# A nanobody interface on the phenylalanyl-tRNA synthetase alpha subunit

The binder covers a surface built mainly of β-strands, where nonpolar and aromatic side chains lie among charged ones. This surface belongs to phenylalanyl-tRNA synthetase subunit alpha from Flavobacteriaceae, and the sequence used may be a single domain. Every structure and binding effect described here is predicted by computation, not measured.

Target: MKKDIEIPVSTGVYIAIAHEWNEDFLAREWNSYLINDNEFDIEMVLIVTKGYTDEVKTSTMRHGIGKVKARSFTKIEMIQEEVLKLNNEFYVTYFHNNKLFEKKFFIEKDSFFSKSLQSVPFLEEEGIILT

Starting nanobody: QVQLQESGGGLVQAGGSLRLSCAASGSNFDIYPMGWYRQAPGKQRELVAHSNSGGEAYYADSVKGRFTISRDNAKNTVYLQMNSLKPEDTAVYYCNALAGEDGGGLKYYWGQGTQVTVSS

Predicted complex (target, then binder):
């Protein structure tokens, strides 16, 4: 068994996927957000998003966010409904007090649209919260 | 499966320099952040340097100005240039990287470590 050097797991940081009205297209769309519900800022925030299935070459995006203030949020990307049908991962890393933290958020393929919408901290629209 | 291989460790006198390399290999994978950790005898592991896939770098206070992390994304390799080495830098140095293979999820991979010994 490997001797493990592990990155501490993040707390107080969430992914939310909100169902929001887009005035330009006159339609609702799904937008992903990082939410910092901590009392402290987080730094050098990097989010890697990946949509995939067991058989299919994946689509991966990198989002260098930088700083996210205490008790705030930032938009990551719009996600097309076709992508939300795949396995979806949001891998978040950030620094706080000169330590690196990480957390992976996961949506299993064919499960997203069966979830119930709920209130999302800091947002006006409802969405799905990943923890 | 992604594998990480460190190289470049060894014995050096105080004030000297070493360059560590960590190469990732495997089939059909992508690499994102990479970094270096170290563990000295009797101490907790500590992050030494971290490189985002976008070129941003973090350094522990104890190594700022002396160590430089760089990466070659085309080769999936990260380097640690260690200058002005001190006996306190003596440790096993570990490489890690966030990576994902086609059709699979993301996870961190770790190398086996390379010993750096700085004699006074």
């Amino acid at each position: 068994m490997k001797k493990d050097i592990e990155i501490p797991v993040s707390t107080g940081v969430y992914i939310a996927i909100a169902h929001e009205w887009n005035e330009d297209f006159l339609a609702r769309e799904w937008n992903s957000y990082l939410i910092n519900d901590n009392e402290f800022d987080i730094e050098m925030v990097l989010i890697v998003t990946k949509g995939y299935t067991d058989e299919v070459k994946t689509s991966t995006m990198r989002h260098g966010i930088g700083k996210v203030k205490a008790r705030s949020f930032t938009k990551i990307e719009m996600i097309q409904e076709e992508v939300l049908k795949l396995n979806n991962e949001f891998y978040v890393t950030y620094f706080h007090n000169n330590k690196l933290f990480e957390k992976k958020f996961f949506i299993e393929k064919d499960s997203f649209f069966s979830k119930s919408l709920q209130s999302v901290p800091f947002l006006e629209e409802e969405g799905i919260i990943l923890t | 499966q992604v594998q990480l291989q460190e190289s470049g460790g060894g014995l050096v006198q105080a004030g000297g320099s070493l360059r560590l390399s960590c190469a990732a290999s495997g089939s059909n994978f992508d690499i994102y952040p990479m970094g270096w950790y170290r563990q000295a005898p009797g101490k907790q592991r500590e992050l030494v340097a971290h490189s985002n896939s976008g070129g941003e770098a973090y350094y522990a206070d104890s190594v700022k100005g002396r160590f430089t992390i760089s990466r070659d994304n085309a080769k999936n390799t990260v380097y640690l240039q260690m200058n002005s080495l001190k006996p306190e830098d003596t440790a096993v140095y570990y490489c890690n990287a966030l990576a994902g293979e086609d059709g699979g999820g993301l996870k961190y991979y770790w190398g086996q470590g390379t010993q750096v010994t700085v004699s006074s």

Numbering runs sequentially along each chain, not by an antibody scheme. At the start, the binder's CDR1 loop sets Y32 against target V48, T60 and R62, while CDR2 places H50 and Y58 on target F95. In CDR3, L98, L106 and Y108 gather on target Y91, and D102 forms a salt bridge with target K57.

Each round modifies the template, meaning the best design so far, and is compared with it. Residues belong to the binder unless marked as the target's.

## CDR3 and its partners in CDR1 and CDR2

Round 1 combines Y32F, D102E, L106P and Y108L, and computed binding goes down sharply. No reliable complex emerges, so the new contacts are unknown. In the template, L106 lies against target V48, K50 and Y91 and makes a backbone hydrogen bond to target E89. Proline may distort this arrangement, although its effect is not isolated.

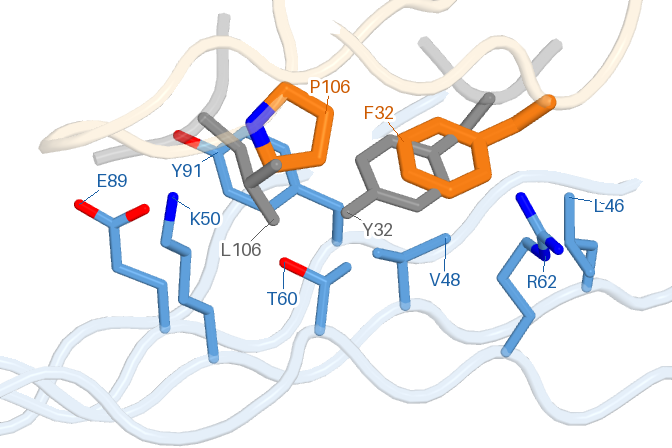
L106P and Y32F near target V48, R62 and Y91, with old side chains gray, new ones orange and target residues blue. Here and below, any dashes link polar atoms that lie close in one sampled model; the text counts only contacts that most of the models share.

In round 2, Y32P, D102A, L106I and Y108F have a strongly negative predicted effect, again without a dependable pose. Removing the ring at position 32 and the charge that pairs with target K57 are plausible causes, but the four substitutions cannot be separated.

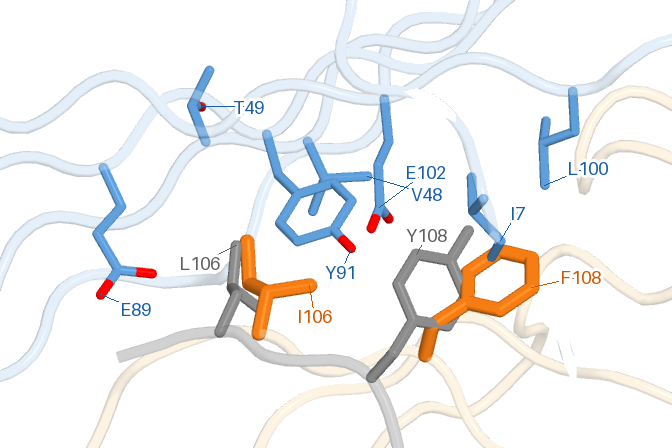
L106I and Y108F beside target I7, V48, Y91 and E102.

Round 3 pairs G104A with L106P, and computed binding falls steeply. G104 normally hydrogen-bonds through its backbone to target K50. Both substitutions restrict the backbone and may disturb the shape of CDR3, though the variant's placement is too uncertain to confirm this.

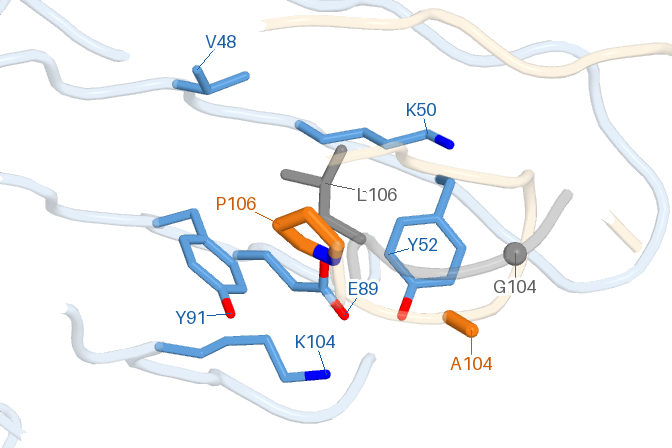
L106P and G104A laid onto the template's pose, near target K50, E89 and Y91.

With G105V and Y108W in round 4, computed binding is essentially unchanged. Tryptophan keeps the contact with target I7, trades target T93 for L100, and hydrogen-bonds to target Y91 and E102. V105 only grazes the surface, and L106 loses its packing against target K50. Gains and losses may cancel, and neither substitution is kept.

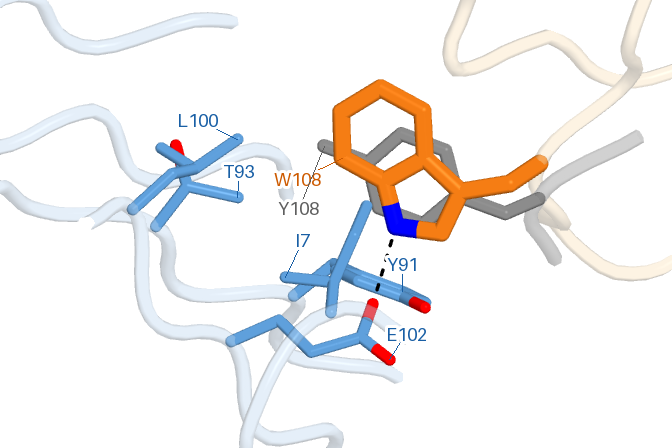
Y108W among target I7, Y91, T93, L100 and E102.

Round 5 tests G105V alone, and the predicted effect is strongly negative. The original glycine merely brushes target Y52 and E89, and the variant cannot be placed with confidence. The contacts do not explain why the same valine is tolerated alongside Y108W.

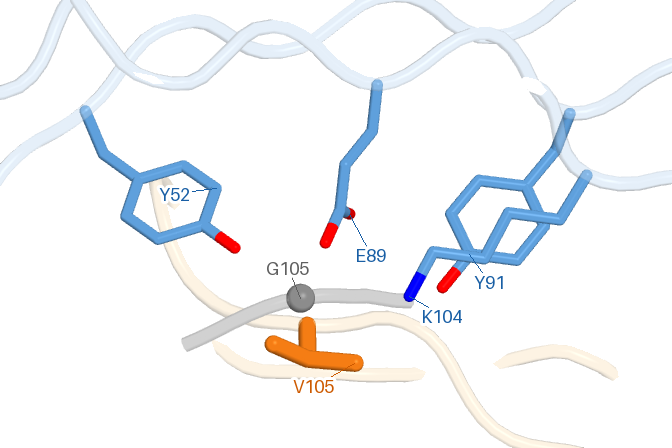
G105V near target Y52, E89, Y91 and K104.

P33K and G105R, in round 6, send computed binding far down and leave the complex poorly defined. P33 in CDR1 rests on target L46, a nonpolar neighbor that may suit lysine badly. Replacing G105 could also account for the drop.

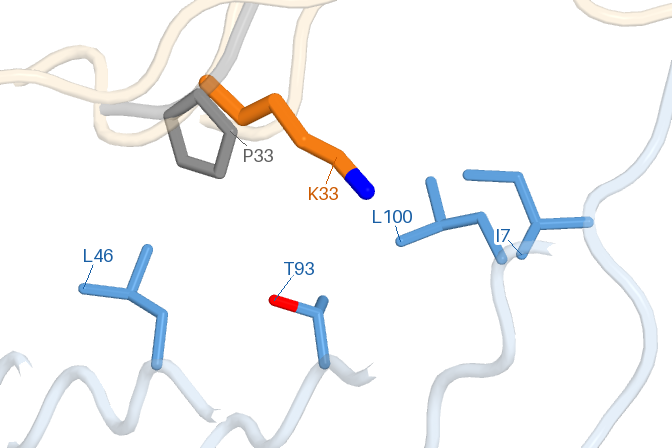
P33K laid onto the template's pose, with target I7, L46, T93 and L100.

Round 7 introduces Y32L and N52T, with a large negative predicted effect and no trustworthy pose. Y32 spans target V48, T60 and R62, whereas N52 in CDR2 only skims target M44 and L46. Losing the broad ring is therefore a likely cause, but an unproven one.

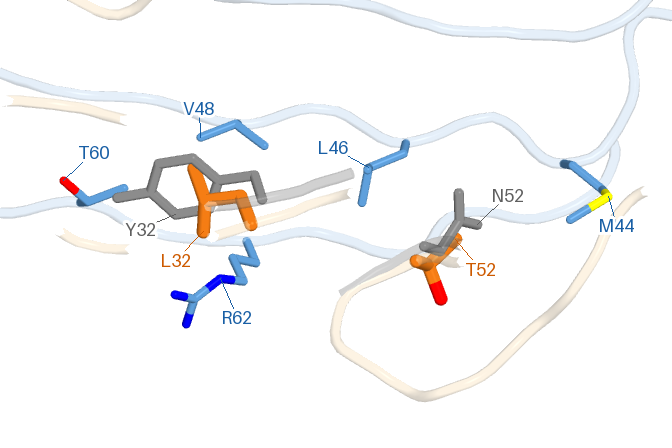
Y32L and N52T beside target M44, L46, V48, T60 and R62.

Under N52L, S53W, G105I and Y108N in round 8, computed binding drops heavily. Asparagine cannot fill the space that Y108 occupies against target I7 and Y91, and the other substitutions add bulk or nonpolar surface. Without a settled pose, the responsible change remains unknown.

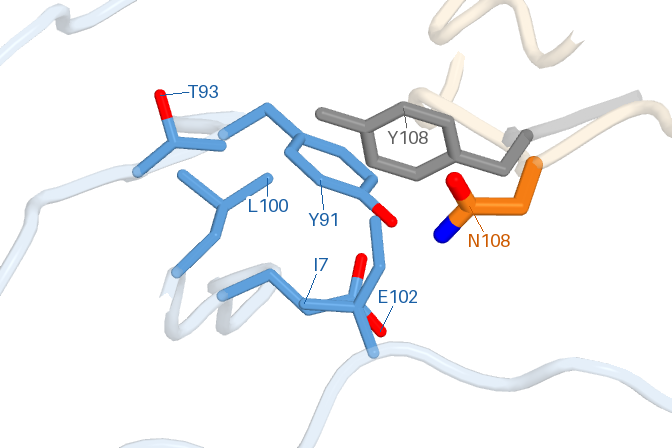
Y108N laid onto the template's pose, among target I7, Y91, T93 and E102.

Round 9 alters CDR3 with L98T, G100N, L106S and Y108H, and the predicted effect is negative. The binder shifts, positions 98 and 106 lose target V48, and Y32 leaves target T60 and R62. New hydrogen bonds, including N100 to target E89 and H108 to target E102, apparently do not make up for the lost packing.

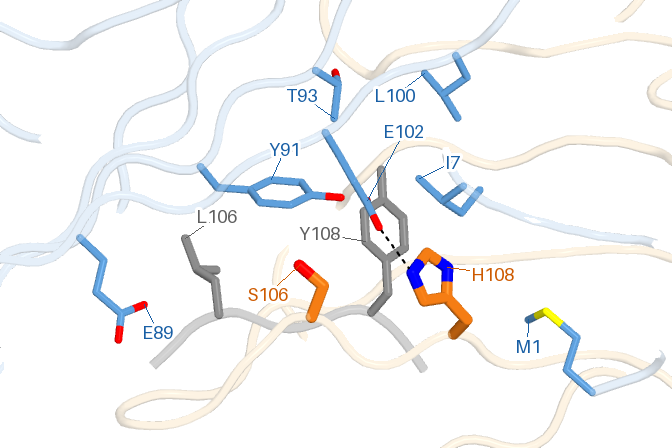
Y108H and L106S near target I7, E89, Y91 and E102.

For G100N alone, in round 10, computed binding goes down. Like glycine, the asparagine hardly reaches target K50, but that lysine loses its hydrogen bond with the E101 backbone and its packing with L106. This disturbance seems to outweigh a new hydrogen bond from Y32 to target T60 and a contact between W110 and target I7.

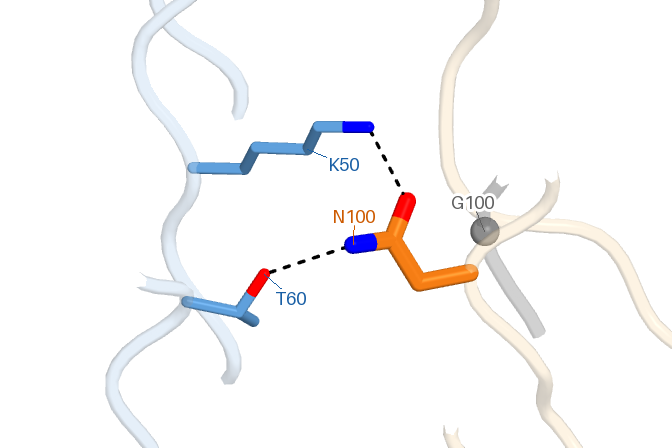
G100N with target K50 and T60.

## CDR1, CDR2 and the edge of the site

Round 11 makes D30E and G54N, and computed binding goes up. Neither original residue has a steady contact, while E30 now just reaches target R62 and N54 grazes target G64. N52 also settles against target L46. The longer acid may approach the arginine more easily, but neither substitution is tested alone. Both enter the template.

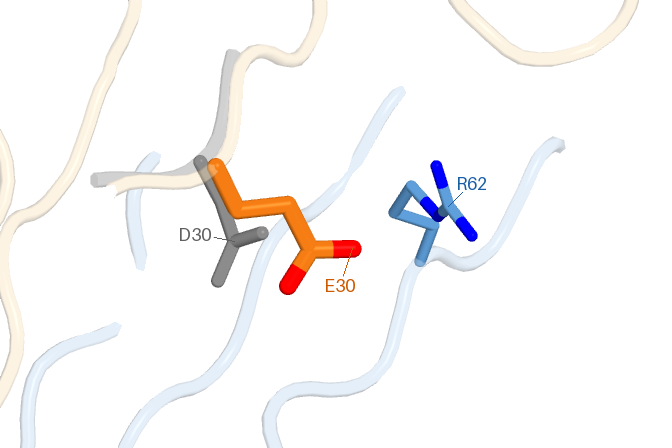
D30E beside target R62.

The predicted effect of S53F in round 12 is neutral. Serine touches target R62, and phenylalanine extends that contact to target L46 and H63. Meanwhile D102 loses its salt bridge to target K57, which may offset the added packing. The template is unchanged.

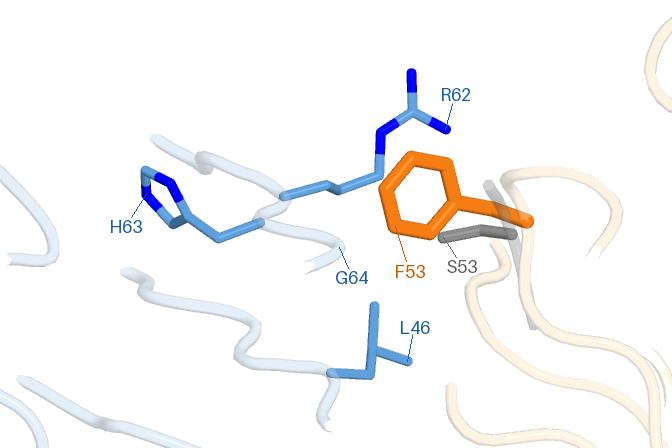
S53F with target L46, R62, H63 and G64.

Round 13 brings Y32D, N52I, E56F and G103Q, and computed binding declines. D32 forms a salt bridge with target R62 but gives up target V48 and T60, and I52 loses the hydrogen bond that asparagine makes to the backbone of target M44. F56 stays on that methionine, while Q103 in CDR3 bonds to the backbone of target D54 and E55. As in round 9, added polar contacts appear insufficient to replace packing.

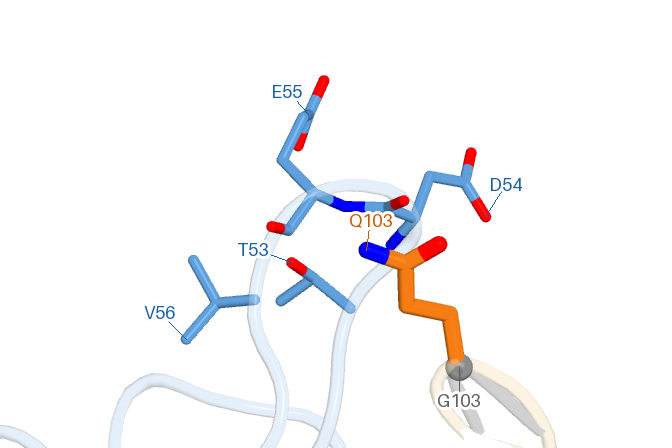
G103Q alongside target T53, D54, E55 and V56.

N52D, S53P, Y58I and G103P give a strongly negative predicted effect in round 14. The binder moves, position 52 leaves target L46, and position 53 loses target R62. I58 retains target M44 and F95 but lacks the tyrosine's packing and hydrogen bond at target N98. Although P103 gains target K50 and Y52, the loosening of CDR2 probably matters more.

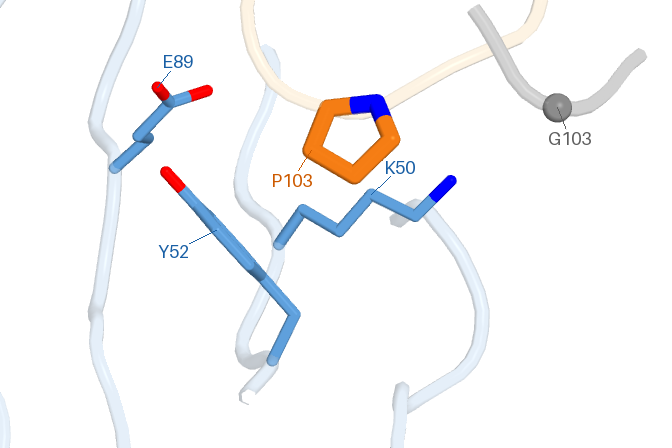
G103P near target K50, Y52 and E89, with the old binder laid onto the new pose.

## The nonpolar strand face and its margins

Round 15 makes the single substitution Y108F, and the predicted effect is positive. The ring keeps target I7, Y91 and E102 and adds target T93 relative to the template, while framework W110 comes to rest on target I7. Removing the hydroxyl may let the ring sit more snugly. F108 is carried forward.

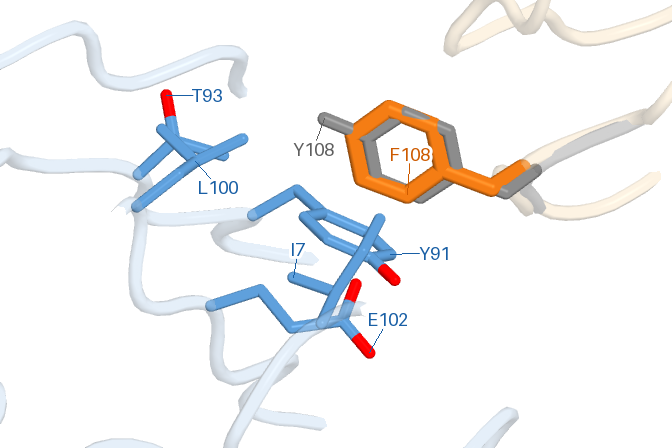
Y108F among target I7, Y91, T93, L100 and E102.

With P33L, N52L, S53F and L106I in round 16, computed binding rises. Position 33 moves from target L46 to target F95 and L100. L52 exchanges a hydrogen bond for packing on target M44 while keeping target L46, and F53 covers target L46, R62, H63 and G64. I106 holds target V48 and Y91 but loses target K50 and the leucine's backbone hydrogen bonds.

Elsewhere, framework L47 and D61 engage target N98, Y32 trades target T60 for L46, L98 leaves target V48, and E101 loses its bond to target K50. Broader nonpolar coverage plausibly outweighs the losses. The credit belongs to the group, and all four substitutions join the template.

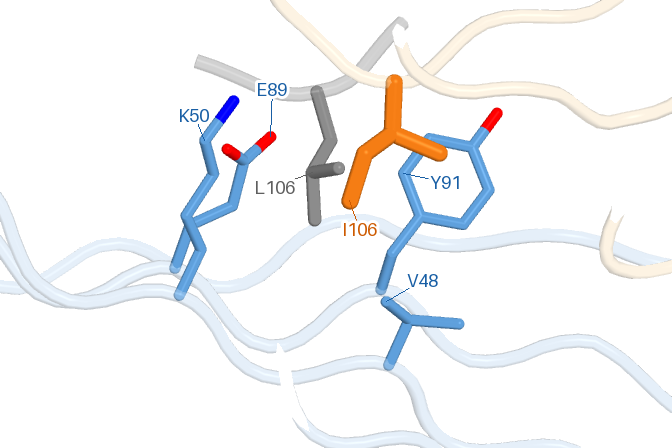
L106I beside target V48, K50, E89 and Y91.

Round 17 applies Y32P, and computed binding goes down by a wide margin. Proline touches the same target residues as tyrosine, L46, V48 and R62. However, L33 slips from target F95 and L100 onto target L46, and L47 loses target N98. Proline probably reshapes CDR1, at a cost that new contacts by F29 and E30 do not repay.

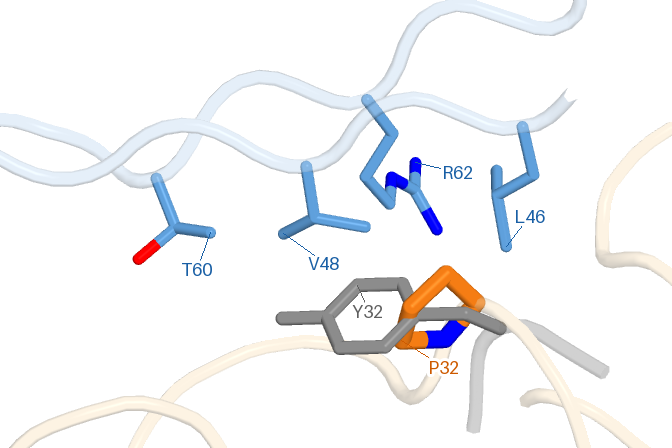
Y32P with target L46, V48, T60 and R62.

A57T, in round 18, leaves computed binding about level. Alanine and threonine both make only glancing contact with target M44, suggesting that this CDR2 position contributes little. The substitution is not retained.

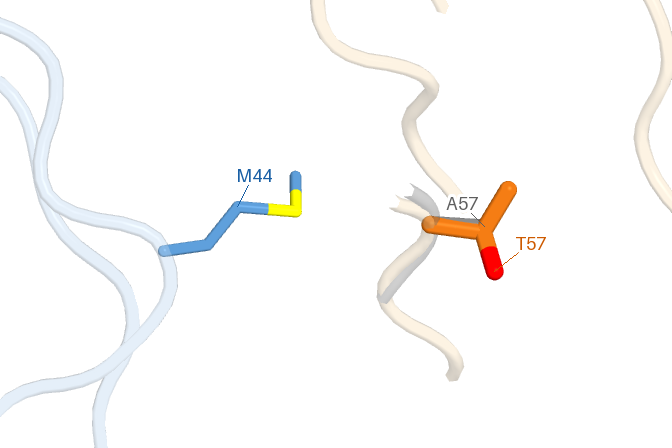
A57T near target M44.

## The interface as a whole

The best design comes from round 16 and carries D30E, P33L, N52L, S53F, G54N, L106I and Y108F. Its interface is modelled with confidence, and its computed binding is far above that of the start.

Final nanobody: QVQLQESGGGLVQAGGSLRLSCAASGSNFEIYLMGWYRQAPGKQRELVAHSLFNGEAYYADSVKGRFTISRDNAKNTVYLQMNSLKPEDTAVYYCNALAGEDGGGIKFYWGQGTQVTVSS

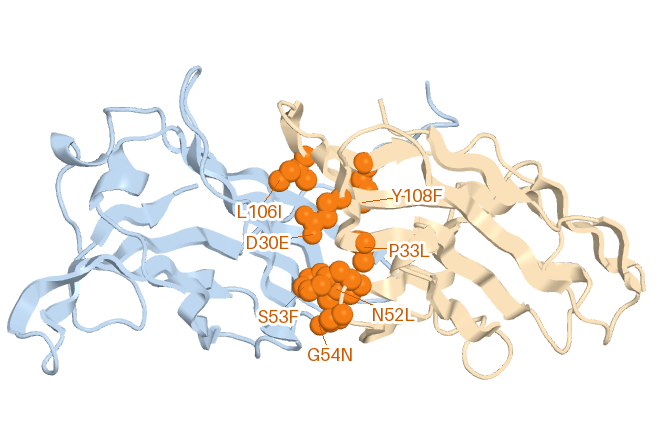
The final complex, with the target pale blue, the binder pale orange and side chains that differ from the start as orange spheres.

The predictions favor broad nonpolar coverage of the strands. Aromatic rings suit position 32 over target L46, V48 and R62, position 58 at target F95 and N98, and position 108 beside target I7 and T93, where phenylalanine outperforms tyrosine. Aliphatic side chains at 98 and 106 cover target Y91. L33, L52, F53 and I106 are favored as a set, with the first three spreading across target F95, L100, M44 and L46.

Polar contacts complement this packing in the model: acids at 30 and 102 pair with target R62 and K57, Y58 and D61 hydrogen-bond to target N98, and the G104 backbone bonds to target K50. The predictions disfavor proline at 32, asparagine at 100 and valine alone at 105. Combinations that put proline into CDR3, or exchange large packing side chains for smaller polar ones, also fare poorly, even when they add hydrogen bonds or a salt bridge.